# Nanobody design against a bacterial DUF6572 domain-containing protein

Target, a DUF6572 domain-containing protein: MSLDNTRIIDAVGIEAATGCTVLTITDHWDWEDEHTHLLALQEKLNSYFEFVESGQLAETRPGVSKGRVRINVVSRFPMPSVGRDLISKASDVARQIDIEVTTEHYAGSAPLQ

Starting nanobody, numbered sequentially along the chain: QVQLQESGGGLVQAGGSLRLSCAASGSISSFNAIDWDRQAPGKQRELVATIASDGSTDYADSVKGRFTISRDNAKNTVYLQMNSLKPEDTAVYYCNAYLLTPGARFLRYWGQGTQVTVSS

The two are predicted to dock like this:
Amino acid sequence: MSLDNTRIIDAVGIEAATGCTVLTITDHWDWEDEHTHLLALQEKLNSYFEFVESGQLAETRPGVSKGRVRINVVSRFPMPSVGRDLISKASDVARQIDIEVTTEHYAGSAPLQ
Amino acid sequence: QVQLQESGGGLVQAGGSLRLSCAASGSISSFNAIDWDRQAPGKQRELVATIASDGSTDYADSVKGRFTISRDNAKNTVYLQMNSLKPEDTAVYYCNAYLLTPGARFLRYWGQGTQVTVSS
């Protein structure tokens, strides 16, 4: 459930092209209250780091023990520079524990291709 | 628990200089990064400058060449030297500190801000 509950893993999946385990953070909040938004993202990222480092991910998906793990933050609204900076600093930290952090913006329905 | 306190803001004429200080209640040498951001009325908060634990720095394009971030580990203080100030630099300036704690917990600390007002 987005940033309303920072202790929940919003989605877990496998990226078919890479075999990477992807943990998705959904971020539906606008940026009118930047301080609260940054705090919620920080807490959510820490919950995801703990989910991976505690072994809970491995229990949920046996056989994922040494695969790559990526946390993908999917934002409804464009992330401002302070938000991108928070993610960049969190990404630097995550690489020290072999986790990749990425972002993408999803504003609505994608056109058919 | 780390607390950050900004100071050094005030009213200054365009073309002038100010030095902002960010004093920390704990050792700043343990932080992975410390930065300054700013927010003008009705605008989004924007990153101004950052200094990493290895001493490397980076700046927003709008302030590059005019602003310098530095730190004094002995005084647990980070500075923002602001030269050639413009009315567009008018904002509340905040310092932030980032830390990875044992157990893979990422933390951000921030201060309450200091007002900088640049008159034309």
């Amino acid at each position: 459930m987005s940033l309303d509950n920072t202790r929940i893993i919003d989605a877990v999946g496998i990226e078919a092209a890479t075999g990477c385990t992807v943990l998705t953070i959904t971020d539906h909040w606008d940026w009118e209250d930047e301080h609260t938004h940054l705090l919620a993202l920080q807490e959510k990222l820490n919950s995801y780091f703990e989910f991976v480092e505690s072994g809970q991910l491995a229990e949920t998906r046996p056989g994922v023990s040494k695969g790559r793990v990526r946390i993908n933050v999917v934002s409804r609204f464009p992330m401002p520079s302070v938000g991108r900076d928070l993610i960049s600093k969190a990404s630097d930290v995550a690489r020290q524990i072999d986790i990749e952090v990425t972002t993408e913006h999803y504003a609505g329905s994608a056109p058919l291709q | 628990q780390v607390q950050l306190q900004e100071s050094g803001g005030g009213l200054v004429q365009a073309g002038g200089s100010l030095r902002l200080s960010c004093a920390a209640s704990g050792s700043i040498s343990s932080f992975n990064a410390i930065d300054w951001d700013r927010q003008a009325p009705g605008k989004q908060r924007e990153l101004v400058a950052t200094i990493a634990s290895d001493g490397s720095t980076d700046y927003a394009d709008s302030v590059k060449g005019r602003f310098t971030i530095s730190r004094d580990n002995a005084k647990n203080t980070v500075y923002l030297q602001m030269n050639s100030l413009k009315p567009e630099d008018t904002a509340v300036y905040y310092c932030n500190a980032y830390l990875l704690t044992p157990g893979a917990r990422f933390l951000r600390y921030w201060g309450q801000g200091t007002q900088v007002t640049v008159s034309s």

All structures and effects on binding described here are computed predictions, not measurements.

## Step 1: A104->K

The replacement A104->K in CDR3 is predicted to boost binding. The starting nanobody has no reliable placement on the target, whereas this variant docks with K104 against target I97. The long aliphatic stem of lysine probably reaches a hydrophobic surface that alanine cannot. This design becomes the reference, the best so far and the basis for further replacements.

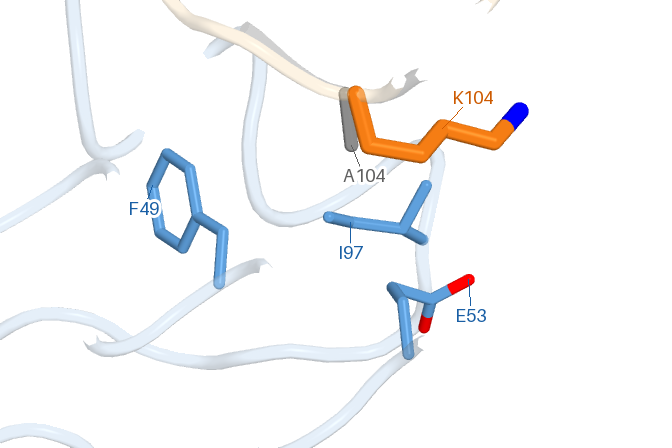
A104->K, with the old side chain in gray, the new one in orange, and target F49, E53 and I97 in blue. Dashes in these pictures mark polar contacts in a single prediction; a bond that most other predictions lack is treated as absent in the text.

## Step 2: L99->N

With L99->N in CDR3, the modelled interaction gets much weaker. L99 has no consistent contact with the target, yet the variant no longer docks convincingly. Contacts do not explain this, although leucine may support the shape of the loop. The reference keeps L99.

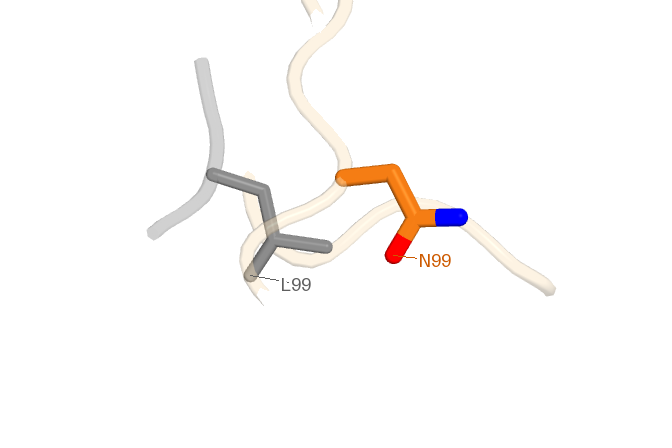
L99->N, with no target residue near enough to be drawn.

## Step 3: D35->Q + R108->K

Together, D35->Q in CDR1 and R108->K in CDR3 are predicted to diminish binding sharply. In the reference, D35 forms a salt bridge with target K89 but sits near the like charge of target D85. R108 rests on target L86 and has a backbone hydrogen bond to target Q42. The variant cannot be placed reliably, and neither replacement can be singled out as the cause. Both are dropped.

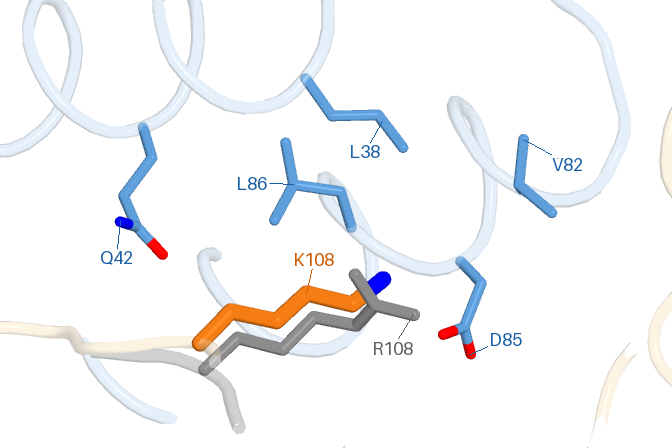
R108->K beside target L38, Q42, V82, D85 and L86.

## Step 4: F106->Y

F106->Y in CDR3 makes the modelled interaction far weaker. F106 nestles among target F49, L86, K89, A90 and V93, with a backbone hydrogen bond to target N46. Tyrosine adds only a hydroxyl, yet no clear binding mode remains. The likely reason is the cost of burying a polar group in a largely nonpolar pocket. F106 stays.

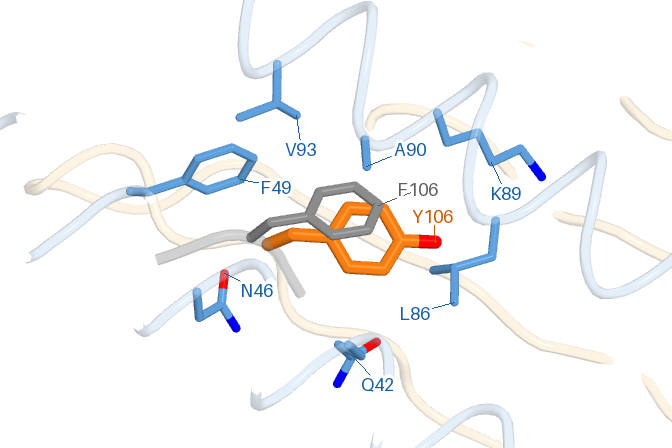
F106->Y among target Q42, N46, F49, L86, K89, A90 and V93.

## Step 5: D35->P + Y98->F + L107->A

Combining D35->P in CDR1 with Y98->F and L107->A in CDR3 is predicted to diminish binding greatly. The replacements remove the groups behind the D35 salt bridge to target K89 and the Y98 hydrogen bond to target D85, while L107 only grazes target Q42. Proline could also distort the strand around position 35. Any of these may account for the uncertain docking, and the reference is unchanged.

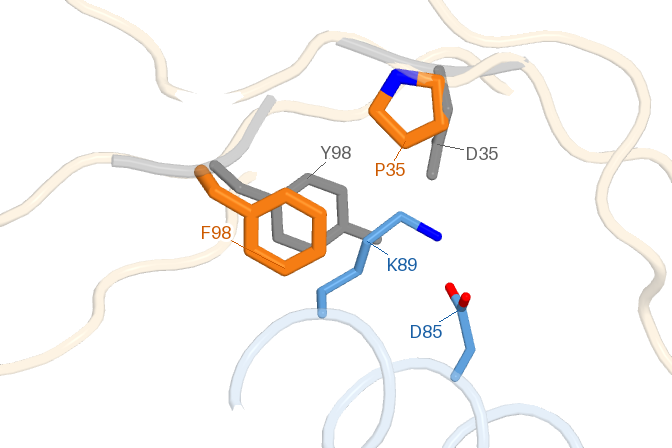
Y98->F and D35->P, laid onto the earlier design's pose, near target D85 and K89.

## Step 6: L100->T

The modelled interaction gets much weaker with L100->T in CDR3. Leucine lies against target V93 and Q96, whereas the threonine variant finds no dependable position. Being shorter and more polar, threonine probably covers this stretch of helix poorly. The reference retains L100.

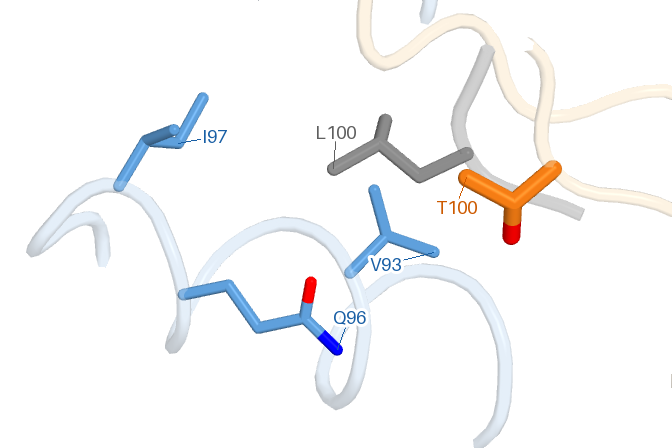
L100->T next to target V93, Q96 and I97.

## Step 7: Y98->F

On its own, Y98->F is predicted to diminish binding severely. Y98 leans on target K89 and hydrogen-bonds to target D85. Phenylalanine keeps the ring but lacks the hydroxyl, and the complex is no longer well defined, which suggests that the hydroxyl helps anchor the nanobody. This replacement alone could have been enough for the loss in step 5. Y98 is kept.

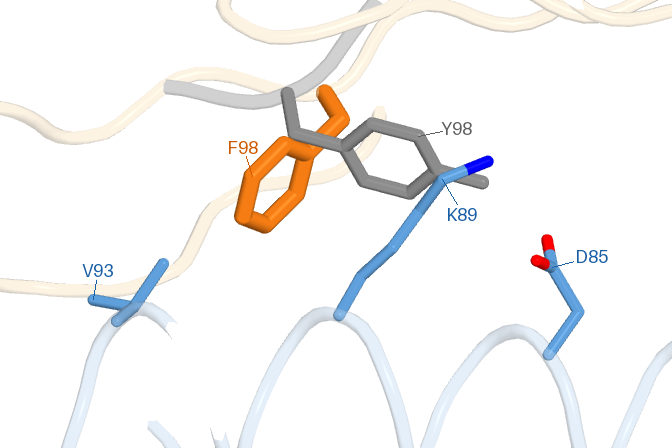
Y98->F with target D85, K89 and V93.

## Step 8: K104->F + F106->Q

The CDR3 pair K104->F + F106->Q leaves the modelled interaction far weaker. It changes both the lysine that meets target I97 and the ring that fills the pocket around target F49, and no credible docking results. A polar glutamine in that pocket is a plausible cause, given step 4, but the two effects are not separated. Neither is carried forward.

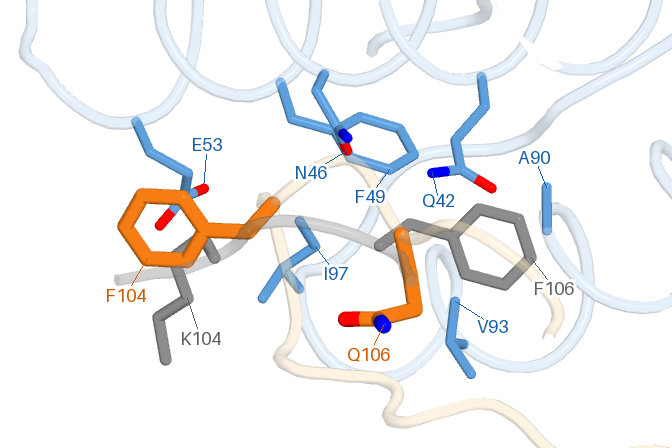
K104->F + F106->Q, laid onto the earlier design's pose, with target residues including F49, E53, V93 and I97.

## Step 9: Y98->D + F106->L

Y98->D + F106->L is predicted to diminish binding by a wide margin. Aspartate replaces the ring lying on target K89 and could bring a negative charge near target D85. Leucine remains hydrophobic but offers the pocket less surface than phenylalanine. Either could explain why the variant lacks a settled placement, and the reference stands.

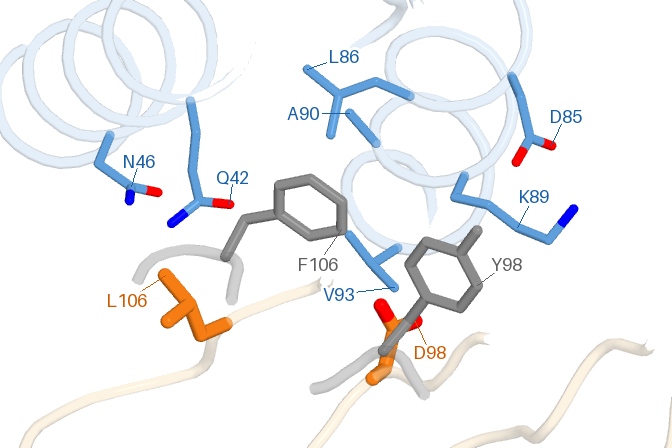
Y98->D + F106->L, laid onto the earlier design's pose, with target residues including D85, L86, K89 and V93.

## Step 10: A33->G + R108->L

With A33->G in CDR1 and R108->L in CDR3, the modelled interaction gets much stronger. Position 33 has no lasting target contact before or after. L108 rests on target L86 as arginine did, although the backbone hydrogen bond to target Q42 disappears.

The interface also rearranges elsewhere. Binder N96 gains a hydrogen bond to target K89, and binder Y98 moves its hydrogen bond from target D85 to D92, against which it now also lies. Binder W110 leaves target H35. The pair may let CDR3 seat better along the helix, though the credit cannot be divided. Both replacements enter the reference.

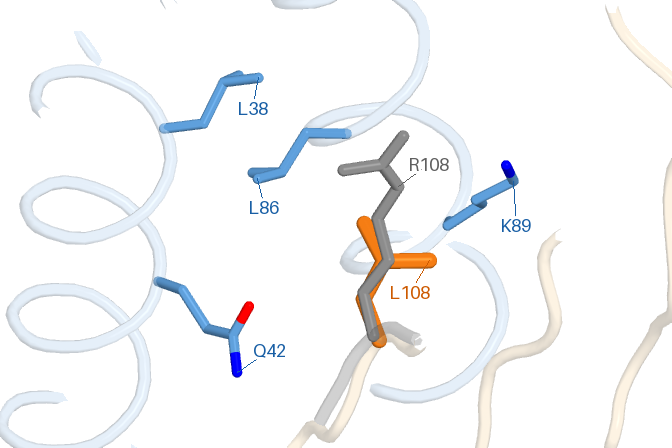
R108->L near target L38, Q42, L86 and K89.

## Step 11: L99->N

In this new background, L99->N is again predicted to diminish binding strongly. L99 only brushes target V93, and asparagine makes no regular contact. The other losses lie elsewhere: binder N96 gives up its hydrogen bond to target K89, while binder L100 and K104 part from target Q96 and E53, respectively. This suggests that L99 holds CDR3 in shape, and it is retained.

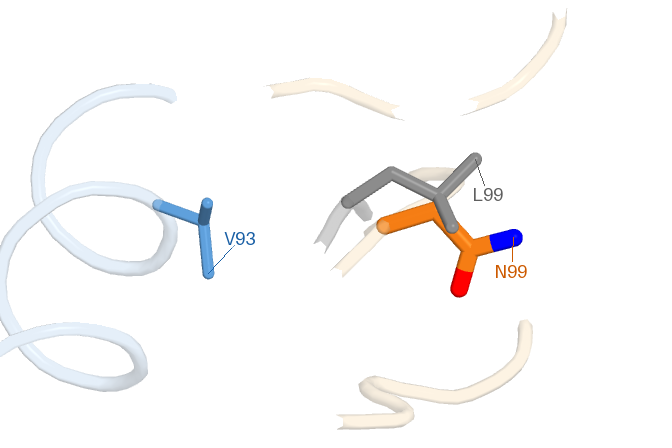
L99->N beside target V93.

## Step 12: R105->V

R105->V in CDR3 makes the modelled interaction much weaker. Arginine lies along target N46, which the shorter valine scarcely reaches. The hydrogen bond from binder N96 to target K89 also goes, as does the packing of binder Y98 against target D92. A beta-branched residue beside F106 may alter how the loop sits. The reference keeps R105.

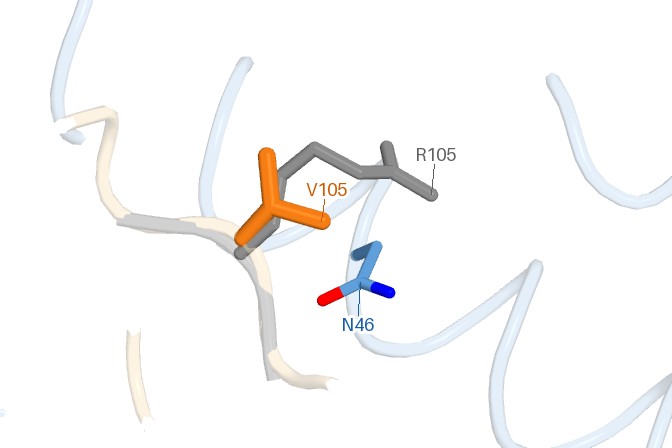
R105->V beside target N46.

## Step 13: N96->G + Y98->F + L100->Q

The CDR3 combination N96->G + Y98->F + L100->Q is predicted to diminish binding heavily. It strips the groups that hydrogen-bond to target K89 and D92, and puts a polar side chain where leucine covers target V93 and Q96. No trustworthy complex emerges. Steps 6 and 7 already show positions 100 and 98 to be sensitive, so the cost of N96->G itself is unknown. All are discarded.

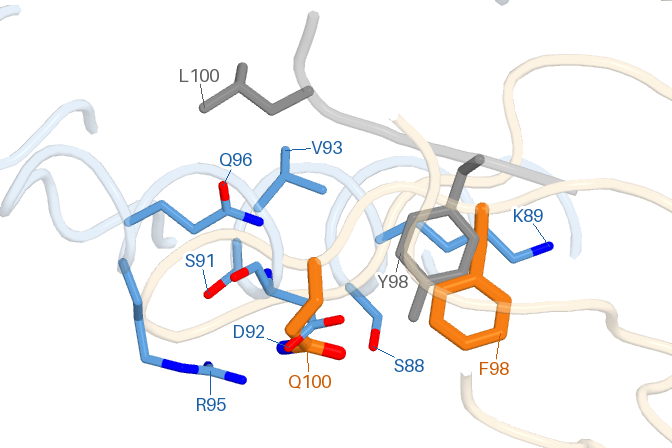
Y98->F and L100->Q, laid onto the earlier design's pose, with target residues including K89, D92, V93 and Q96.

## Step 14: T101->D + P102->S + L108->T

The modelled interaction gets stronger with T101->D + P102->S + L108->T, all in CDR3. Positions 101 and 102 have no stable target contact in either design. T108 trades leucine's contact with target L86 for a hydrogen bond to target Q42, whose amide suits a small polar partner. Binder L100 also reaches target F49. The gain could come from the new bond, from a loop freed of its proline, or from both. The whole set joins the reference.

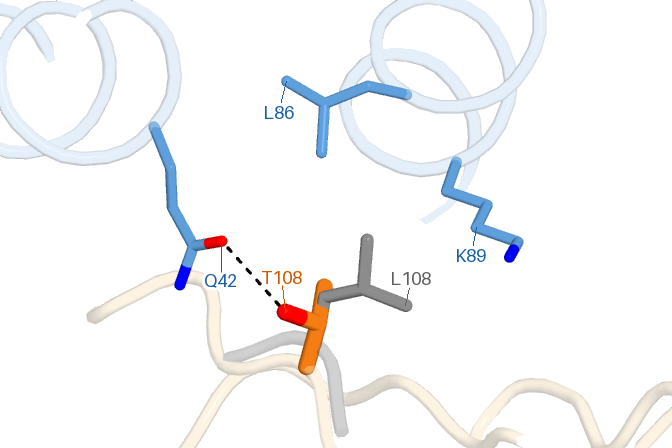
L108->T with target Q42, L86 and K89.

## Step 15: L99->N

Applied to the updated loop, L99->N once more leaves the modelled interaction far weaker. The light touch of L99 on target V93 vanishes and the nanobody shifts position. Binder N32 loses its hydrogen bond to target Q96, and binder L100 separates from target F49 and Q96. A structural role for leucine remains the likeliest reading, and the reference is unchanged.

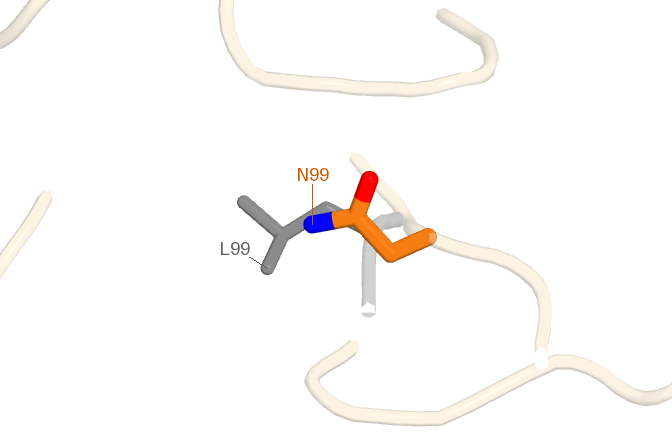
L99->N, with the old binder laid onto the new pose and no target residue near enough to be drawn.

## Step 16: D35->T + N96->D + F106->W

D35->T in CDR1, together with N96->D and F106->W in CDR3, is predicted to diminish binding substantially. Target K89 loses both its salt bridge from position 35 and its hydrogen bond from position 96. W106 still occupies the pocket and extends to target L45, but the backbone hydrogen bond to target Q42 is lost, and binder L100 leaves target F49.

In the framework, L47 now meets target D85, and D37 is no longer close to that like charge, but this does not compensate. Crowding by tryptophan or the loss of partners for target K89 may be responsible. None of the replacements is kept.

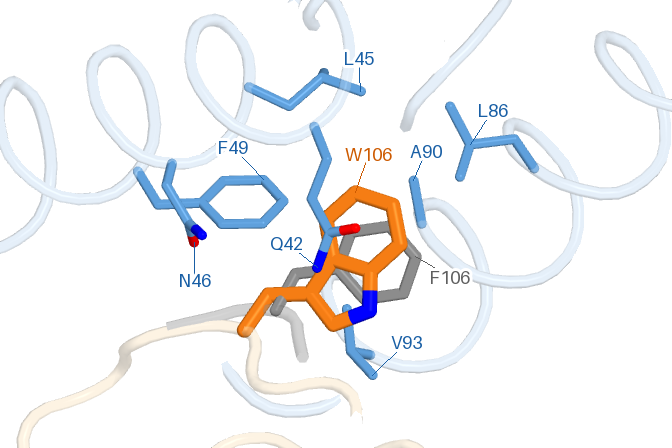
F106->W among target Q42, L45, N46, F49, L86, A90 and V93.

## Step 17: D35->N

D35->N in CDR1 is predicted to boost binding. The salt bridge to target K89 gives way to a marginal contact, so the contacts alone do not explain the gain. Asparagine keeps the shape of aspartate without its charge, which may help where binder D37 and target D85 already bring negative charges together. Losing this salt bridge is therefore unlikely, by itself, to explain step 16. The variant becomes the reference.

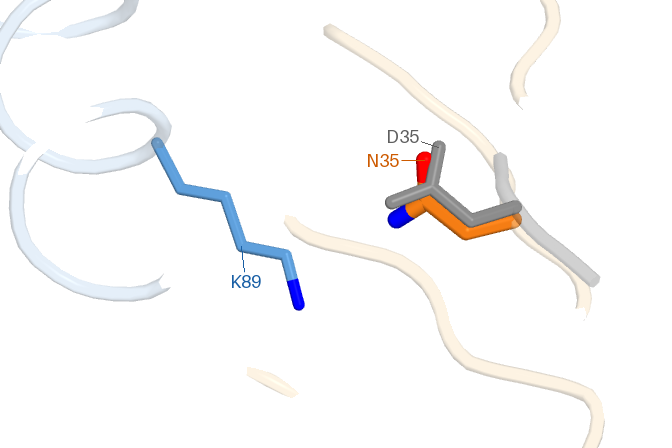
D35->N beside target K89.

## A33->G + D35->N + T101->D + P102->S + A104->K + R108->T

The reference from step 17 is the best design overall, with a confidently modelled interface and far stronger predicted binding than the start.

Final sequence: QVQLQESGGGLVQAGGSLRLSCAASGSISSFNGINWDRQAPGKQRELVATIASDGSTDYADSVKGRFTISRDNAKNTVYLQMNSLKPEDTAVYYCNAYLLDSGKRFLTYWGQGTQVTVSS

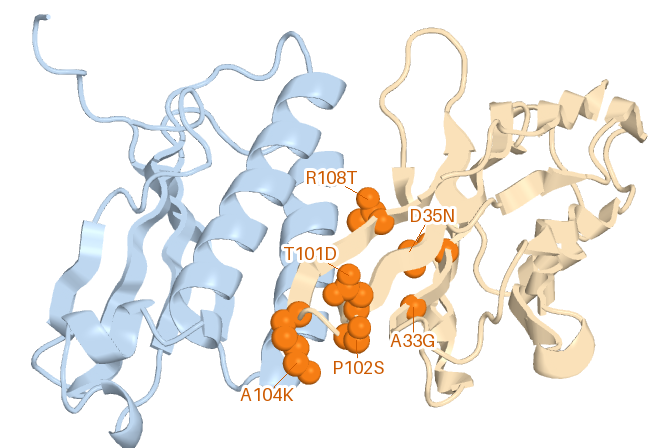
The whole final complex, with the target in pale blue, the binder in pale orange, and side chains that differ from the start as orange spheres.

The predictions favor a binder that lays CDR3 across the target's helices. Binder F106 is central, filling the pocket formed by target F49, L86, K89, A90 and V93 while making backbone hydrogen bonds to target Q42 and N46. Long aliphatic side chains extend this patch, with L100 against target F49, V93, Q96 and I97, and K104 against target E53 and I97.

Around that core, the models favor hydrogen-bonding partners: binder Y98 for target D92, N96 for target K89, N32 for target Q96 and T108 for target Q42. Of these, only Y98 is tested by a lone replacement. The models also prefer a long arginine at 105 along target N46, a neutral asparagine over aspartate at 35, and leucine at 99 despite its minimal contact.

The predictions argue against adding a hydroxyl at binder position 106, removing the one at 98, placing small polar residues at 99 or 100, and shortening 105 to valine. Glutamine, leucine and tryptophan at 106 also fare poorly, though each appears only alongside other replacements.